Side-chain swaps in a nanobody against a DUF1822 family protein

The target, a DUF1822 family protein from Oscillatoriales: MTQIELKNHPVWQDLTEVIENLDANSLVREHLELCDYKICGYWDEEDKYYEEIILPRSLSAELVSNSIGVTNKKRWIQIKFVLKANNLLAQKLGELTIIYDENLQFLDENWQINIEFV

The starting nanobody (VHH): QVQLVESGGGMVQPGGSLRLSCAASGFNFFLFRMSWVRRAPGKGPEWVSTIFHNGGTTDYADSVKGRFTISRDNAKNTLYLQMNSLKPEDTALYYCAKIKFFYGEDKHYWGQGTQVTVSS

Co-folded model of the target and the binder:
């Protein structure tokens, strides 16, 4: 009962179908609008604290990865985006990870911001 | 850093009321479900109530239903617990709680707690 043939397991197609039907672009824009393009409370890599970081509304958000998992019978969805400036250099502003439950209800967010470009 | 600071505890007679507050900072408070948890003397943590980000969805432990009301003010980054008809068994250290989620691991951020004592 514990022996599973993973390579051709039908779960891979099911996961692909779920991921392809997630509208990641709409989800990230809804989240950014909900946050009013602001980050409340951020520690950078040099241990400097920022009470608020304001992101440009012109930014582009590009999907990097989707993760779907089960931990202790809880189902979760994690979507990671890279955020880039809307200019010729397309400077990386940072990354945003959003975590949802199986009903697409918000669970958590994580930011990594390149302060010099914001 | 996430910071949660509870206040409003105290000593009250049975049947009395108290309102707890939790000042939150260091995260986008309005996005997060927030909870109250309590720890009575000699007992482990007991979930009391949870409120969703929009304030419209709430849930309560059976032991406090009809007596306690959870609420939030997202403009002030503050969580509240209105406690009415208090009983001696409500005596506990009350904590404000937020979940941090990482690849299926739930970790709770807790404040230092505020003591509620219900006695004659």

The site on the target combines helix residues H31, L34 and C35 with strand residues including C40, K74, W76, I99, L107, D108 and E109, and loop residues T71, Q105 and F106. At the start, the binder's CDR1 lies against target C40, F106 and the helix, while CDR3 reaches the area around target W76. Numbering is sequential along each chain and follows no antibody scheme.

All structures and effects on binding here are computed, with a model scoring the interface in place of an experiment. Each round makes one or more swaps in the binder and is compared with the parent, the best design up to that point.

Round 1 makes F101->E in CDR3, which underperforms the parent in silico. The phenylalanine rests against target W76, I99, L107 and D108, with a backbone hydrogen bond to D108. With glutamate, the binder has no reliable predicted pose. The likely cost is twofold: a ring leaves a largely hydrophobic patch, and a negative charge arrives beside an aspartate.

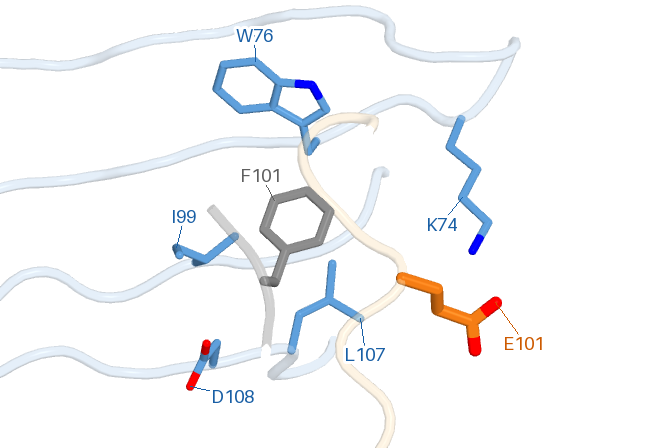
F101->E overlaid on the parent's pose, with the old side chain gray, the new one orange, and target K74, W76, I99, L107 and D108 blue. Throughout, dashed lines are the polar contacts of just the one model drawn; only those that persist from model to model count as bonds in the text.

Round 2 combines F27->I and F30->V in CDR1 with G104->Y in CDR3, and scores below the parent. Before the swaps, binder F27 shares a backbone hydrogen bond with target C40, F30 covers target L34 and C35, and G104 grazes target T71 and W76. The variant cannot be placed with confidence. Smaller CDR1 side chains may lose packing, or tyrosine may crowd CDR3, but the effects cannot be separated.

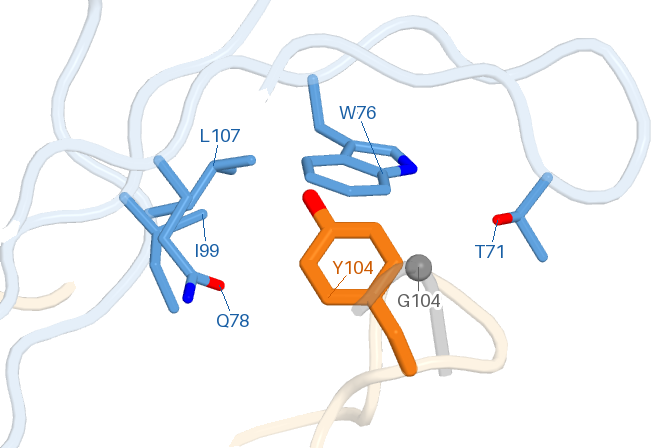
G104->Y overlaid on the parent's pose, near target T71, W76, Q78, I99 and L107.

In round 3, L31->W in CDR1 underperforms in silico. The leucine sits among target H31, L34 and F106, and no dependable pose emerges with tryptophan. Both side chains are hydrophobic, so the indole is probably too large for this space.

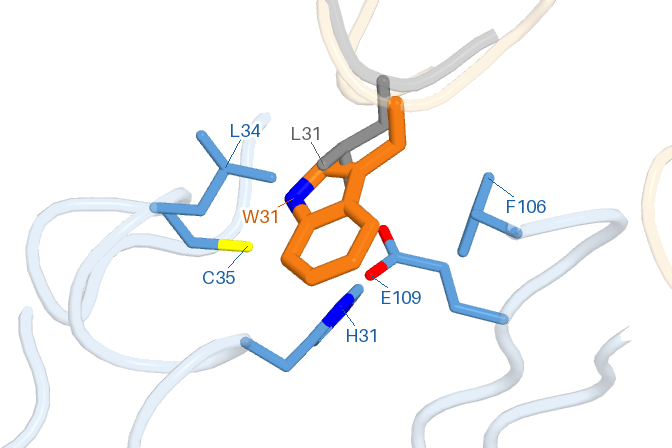
L31->W overlaid on the parent's pose, among target H31, L34, C35, F106 and E109.

Round 4 tries F32->Y in CDR1 and scores above the parent. The ring keeps its packing against target F106 and D108, and the residue gains hydrogen bonds to target D108 and the backbone of E109. The added hydroxyl seems to suit a spot where an aromatic surface meets polar groups. Y32 is carried forward.

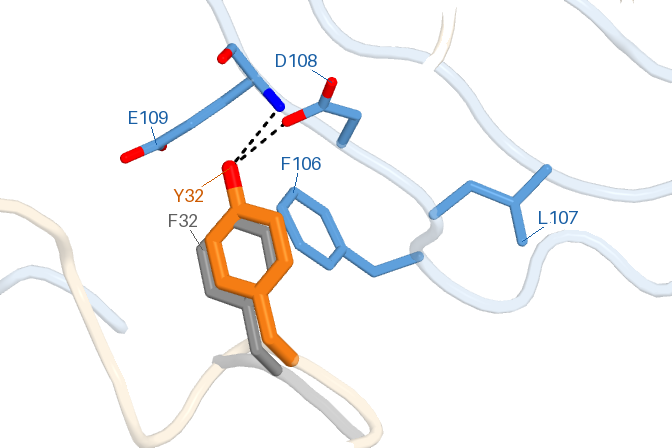
F32->Y beside target F106, L107, D108 and E109.

Round 5, K100->S in CDR3, scores about level with the parent. The lysine hydrogen-bonds to target N110, whereas serine only brushes target D108. Elsewhere, binder N28 gains packing against target E109 and binder Y103 loses it against target W76. These changes may offset one another, or each may matter little. The parent keeps K100.

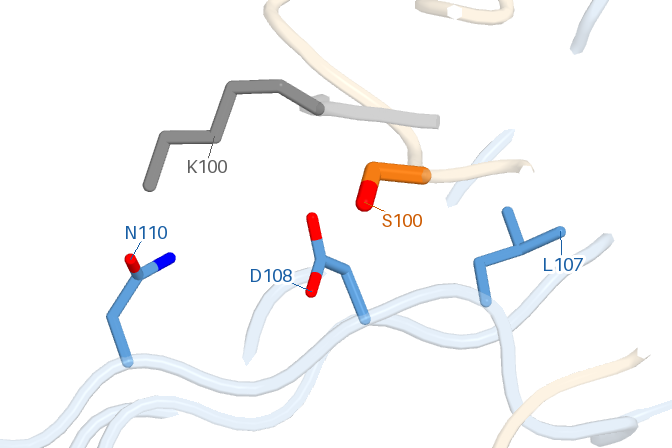
K100->S near target L107, D108 and N110.

With G104->L in CDR3, round 6 underperforms in silico. The glycine makes only glancing contact with target T71 and W76, and the leucine variant has no trustworthy pose. There may be little room for a side chain here, or the loop may need a backbone shape that glycine adopts most easily.

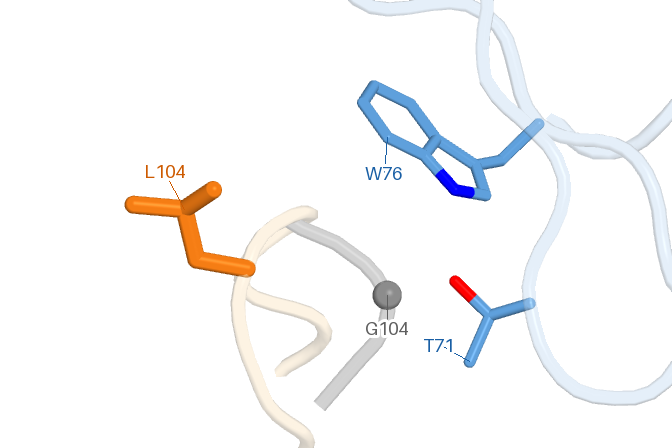
G104->L overlaid on the parent's pose, next to target T71 and W76.

Round 7 makes F30->I in CDR1 and outperforms the parent in silico. Phenylalanine lies against target L34 and C35, while isoleucine just reaches L34. Binder N28 also loses its hydrogen bonds to target E109 and the backbone of C40. These thinner contacts do not explain the gain. I30 joins Y32 in the parent.

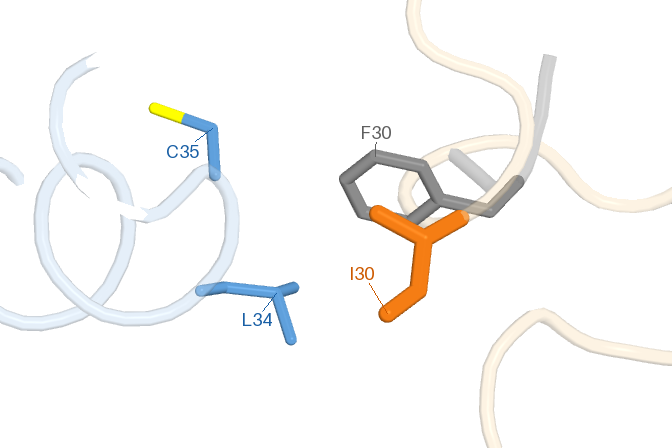
F30->I beside target L34 and C35.

Round 8 brings together L31->I, F101->Y and G104->T, and scores far below the parent. Binder L31 nestles against target H31, L34, C35 and F106, binder F101 fills the patch around target W76, and binder G104 skims target T71, K74 and W76. The variant's placement is uncertain. Branching near the backbone at 31 or 104 could spoil the fit, as could a hydroxyl in the nonpolar surroundings of 101, but no single swap can be blamed.

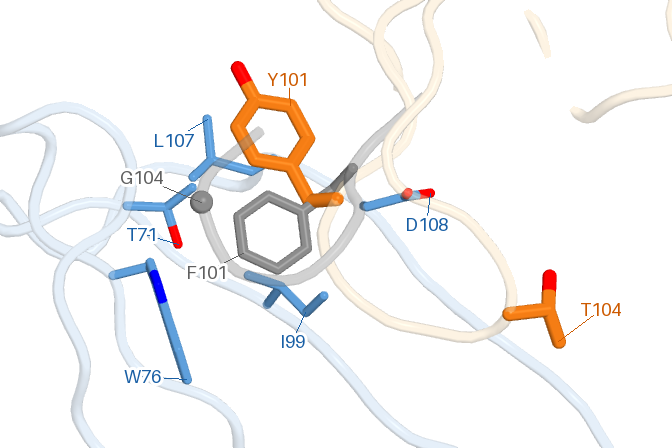
F101->Y and G104->T with target T71, W76, I99, L107 and D108.

In round 9, H108->Y in CDR3 leaves the score essentially unchanged. Neither ring makes lasting contact with the target, which is consistent with the result. The binder retains H108.

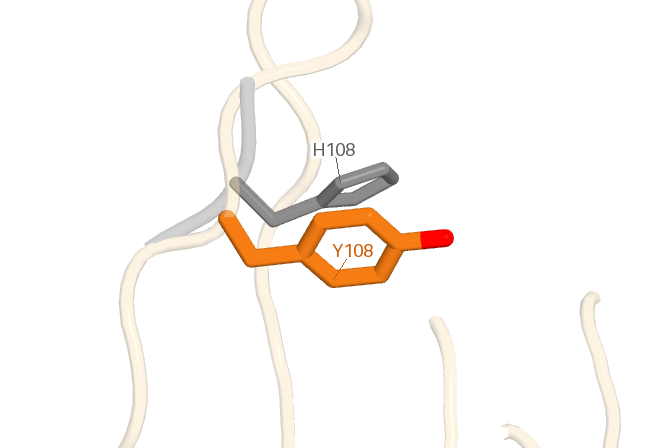
H108->Y, with no target residue near enough to draw.

Round 10 tests N28->F and L31->W in CDR1 with I99->R in CDR3, and underperforms by a wide margin in silico. In the parent, N28 leans on target C40, L31 lies between the target helix and F106, and binder I99 lightly touches target L107. No convincing pose is found after the swaps. Tryptophan at 31 is already unfavorable alone in round 3, so it plausibly contributes, while the effects of bulk at 28 and charge at 99 remain unresolved.

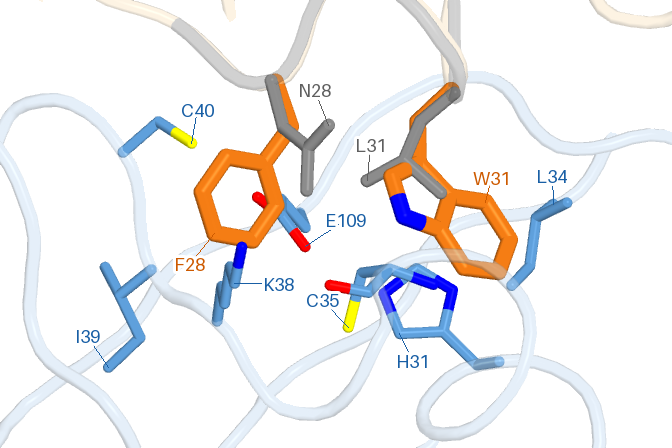
L31->W and N28->F overlaid on the parent's pose, near target H31, L34, C35, C40 and E109.

Round 11 makes I30->F and Y32->H in CDR1 and E105->K in CDR3, and the result scores far below the parent. Binder I30 grazes target L34, Y32 supplies packing and hydrogen bonds around target F106, D108 and E109, and binder E105 has no regular partner. The variant lacks a reliable pose. Undoing the gain at 30 and putting a smaller, more polar ring at 32 are plausible causes, though the charge reversal may also matter.

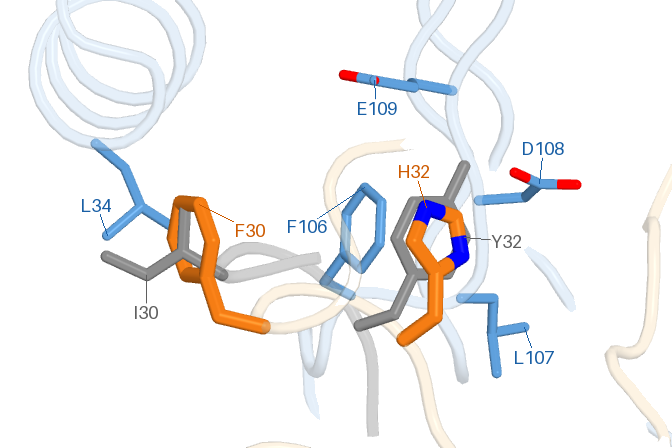
Y32->H and I30->F with target L34, F106, L107, D108 and E109.

Round 12, F52->H in CDR2, roughly ties with the parent in silico. Phenylalanine rests on target Q105, and histidine holds no consistent contact, so that packing appears dispensable in itself. F52 stays.

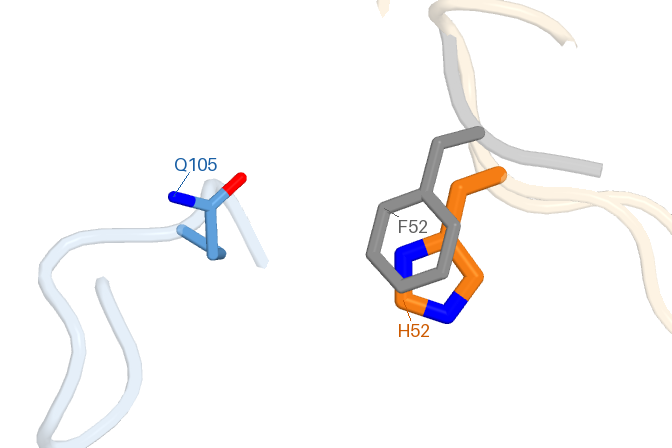
F52->H near target Q105.

In round 13, binder I99->V scores above the parent. Both side chains make only marginal contact with target L107, so the contacts offer no explanation. One possibility is that a slightly smaller residue at the base of CDR3 helps the loop settle. V99 is carried forward with I30 and Y32.

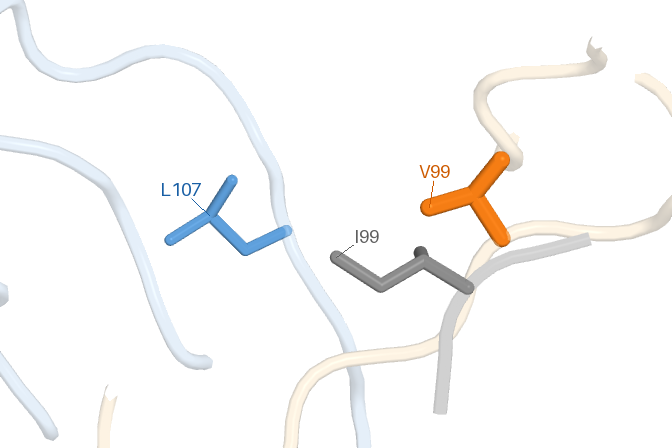
Binder I99->V beside target L107.

Round 14 combines F27->L in CDR1 with Y103->F and D106->P in CDR3, and underperforms heavily in silico. In this parent, F27 has slight contact with target C40, as Y103 does with target T71 and W76, while binder D106 forms a salt bridge with target K74. The variant cannot be confidently positioned. Proline removes the charge and restricts the backbone, which makes it a reasonable suspect, although it is not tested alone.

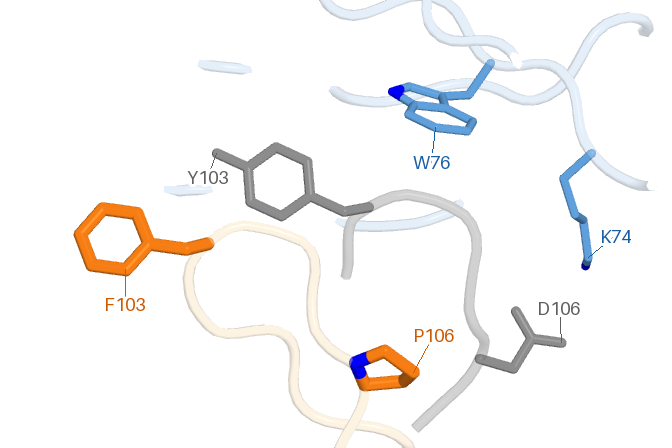
Y103->F and D106->P overlaid on the parent's pose, near target K74 and W76.

Round 15 tries F52->S, which scores below the parent. The contact with target Q105 disappears, but histidine loses it too without a penalty. The difference suggests that a ring or some bulk at this position is useful, perhaps to support the neighboring binder loops.

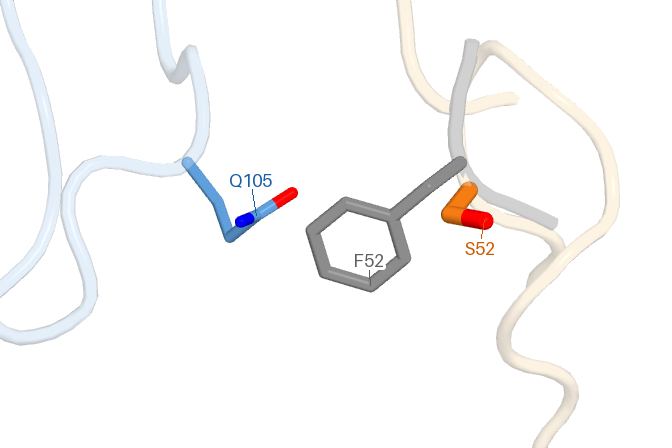
F52->S near target Q105.

With K107->S in CDR3, round 16 underperforms the parent in silico. Neither residue has a persistent target contact, but binder K100 loses its packing against target D108. The effect may therefore be indirect, passing through the shape of the loop. The parent is unchanged.

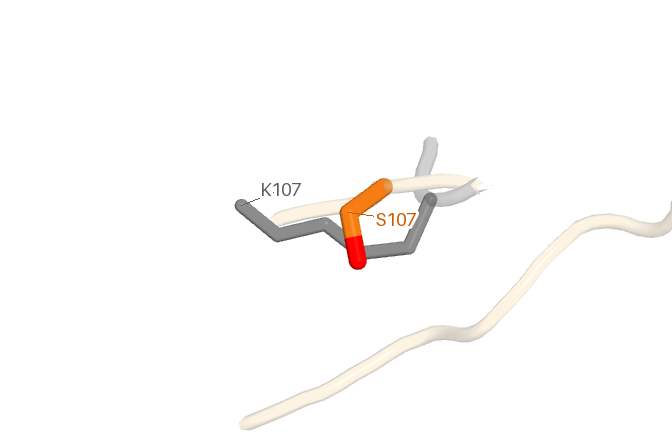
K107->S, with no target residue close enough to show.

Round 17 makes K100->S, F102->D and K107->S together in CDR3, and outperforms the parent in silico. Binder K100 gives up packing and a salt bridge with target D108, leaving a serine that brushes target L107 and D108. Binder positions 102 and 107 have no stable target contact before or after, so the contacts do not account for the gain. Alone, K100->S is neutral in an earlier parent and K107->S is unfavorable, while F102->D is never isolated. The set may work by changing the loop's shape or making it less positive, and all three swaps are kept.

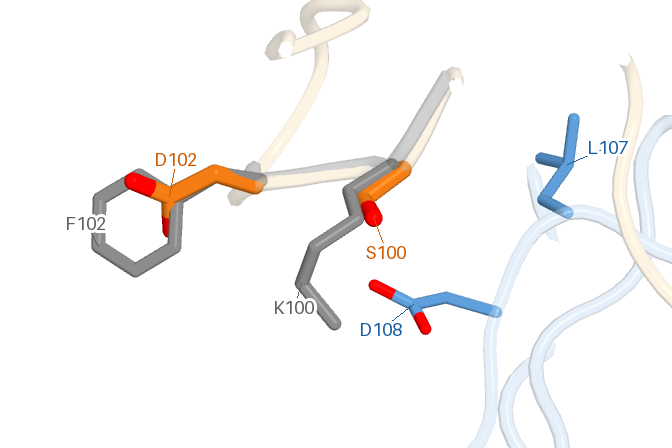
K100->S and F102->D near target L107 and D108.

Round 18, G56->A in CDR2, scores on a par with the parent. Neither residue engages the target consistently, and the extra methyl group appears to be tolerated without benefit. G56 remains.

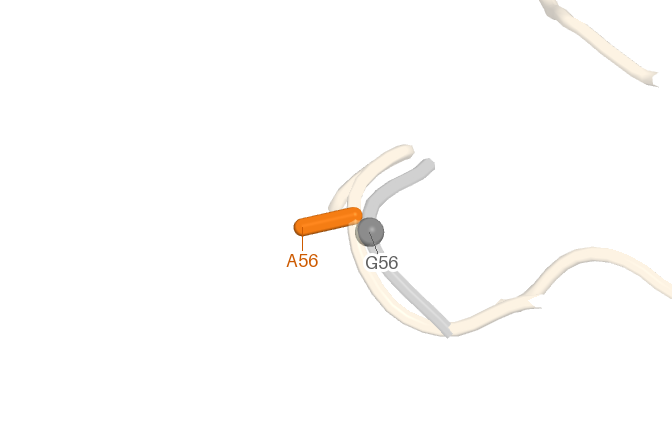
G56->A, with no target residue within drawing range.

The best design overall comes from round 17 and carries F30->I, F32->Y, I99->V, K100->S, F102->D and K107->S. It scores far above the starting nanobody, and its interface is predicted with moderate confidence.

Its sequence: QVQLVESGGGMVQPGGSLRLSCAASGFNFILYRMSWVRRAPGKGPEWVSTIFHNGGTTDYADSVKGRFTISRDNAKNTLYLQMNSLKPEDTALYYCAKVSFDYGEDSHYWGQGTQVTVSS

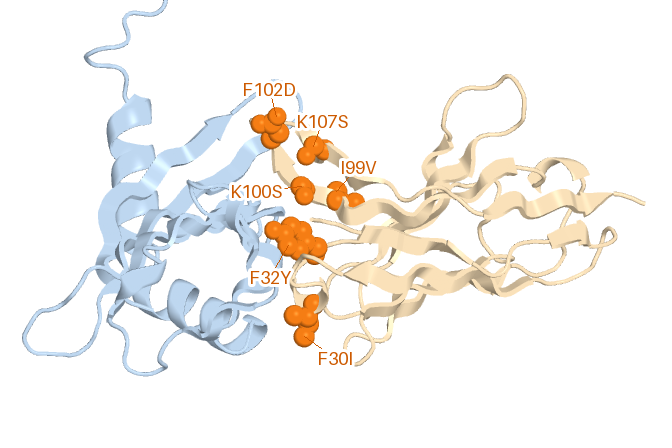
The whole final complex, with the target pale blue, the binder pale orange and the side chains that differ from the start as orange spheres.

Against this target, the predictions favor two closely fitted hydrophobic contacts with polar interactions at their edges. Binder L31 sits against target H31, L34, C35 and F106, flanked by binder N28 and I30. Binder F101 lies against target K74, W76, I99 and L107, with a backbone hydrogen bond to D108. Tyrosine is favored at binder 32, where it both packs against target F106 and hydrogen-bonds to D108. Binder D106 retains its salt bridge to target K74, though its separate value is untested, as is the effect of binder R33 lying close to that same positive charge.

Around this core, the predictions prefer isoleucine to phenylalanine at binder 30, valine to isoleucine at 99, a ring to serine at 52, and glycine at 104, with S100, D102 and S107 taken as a set. They disfavor tryptophan at 31, glutamate at 101, a bulky residue at 104 and serine at 107 on its own. More contact does not always bring better predicted binding here, so the favored approach is to preserve L31, Y32 and F101 and adjust the residues around them.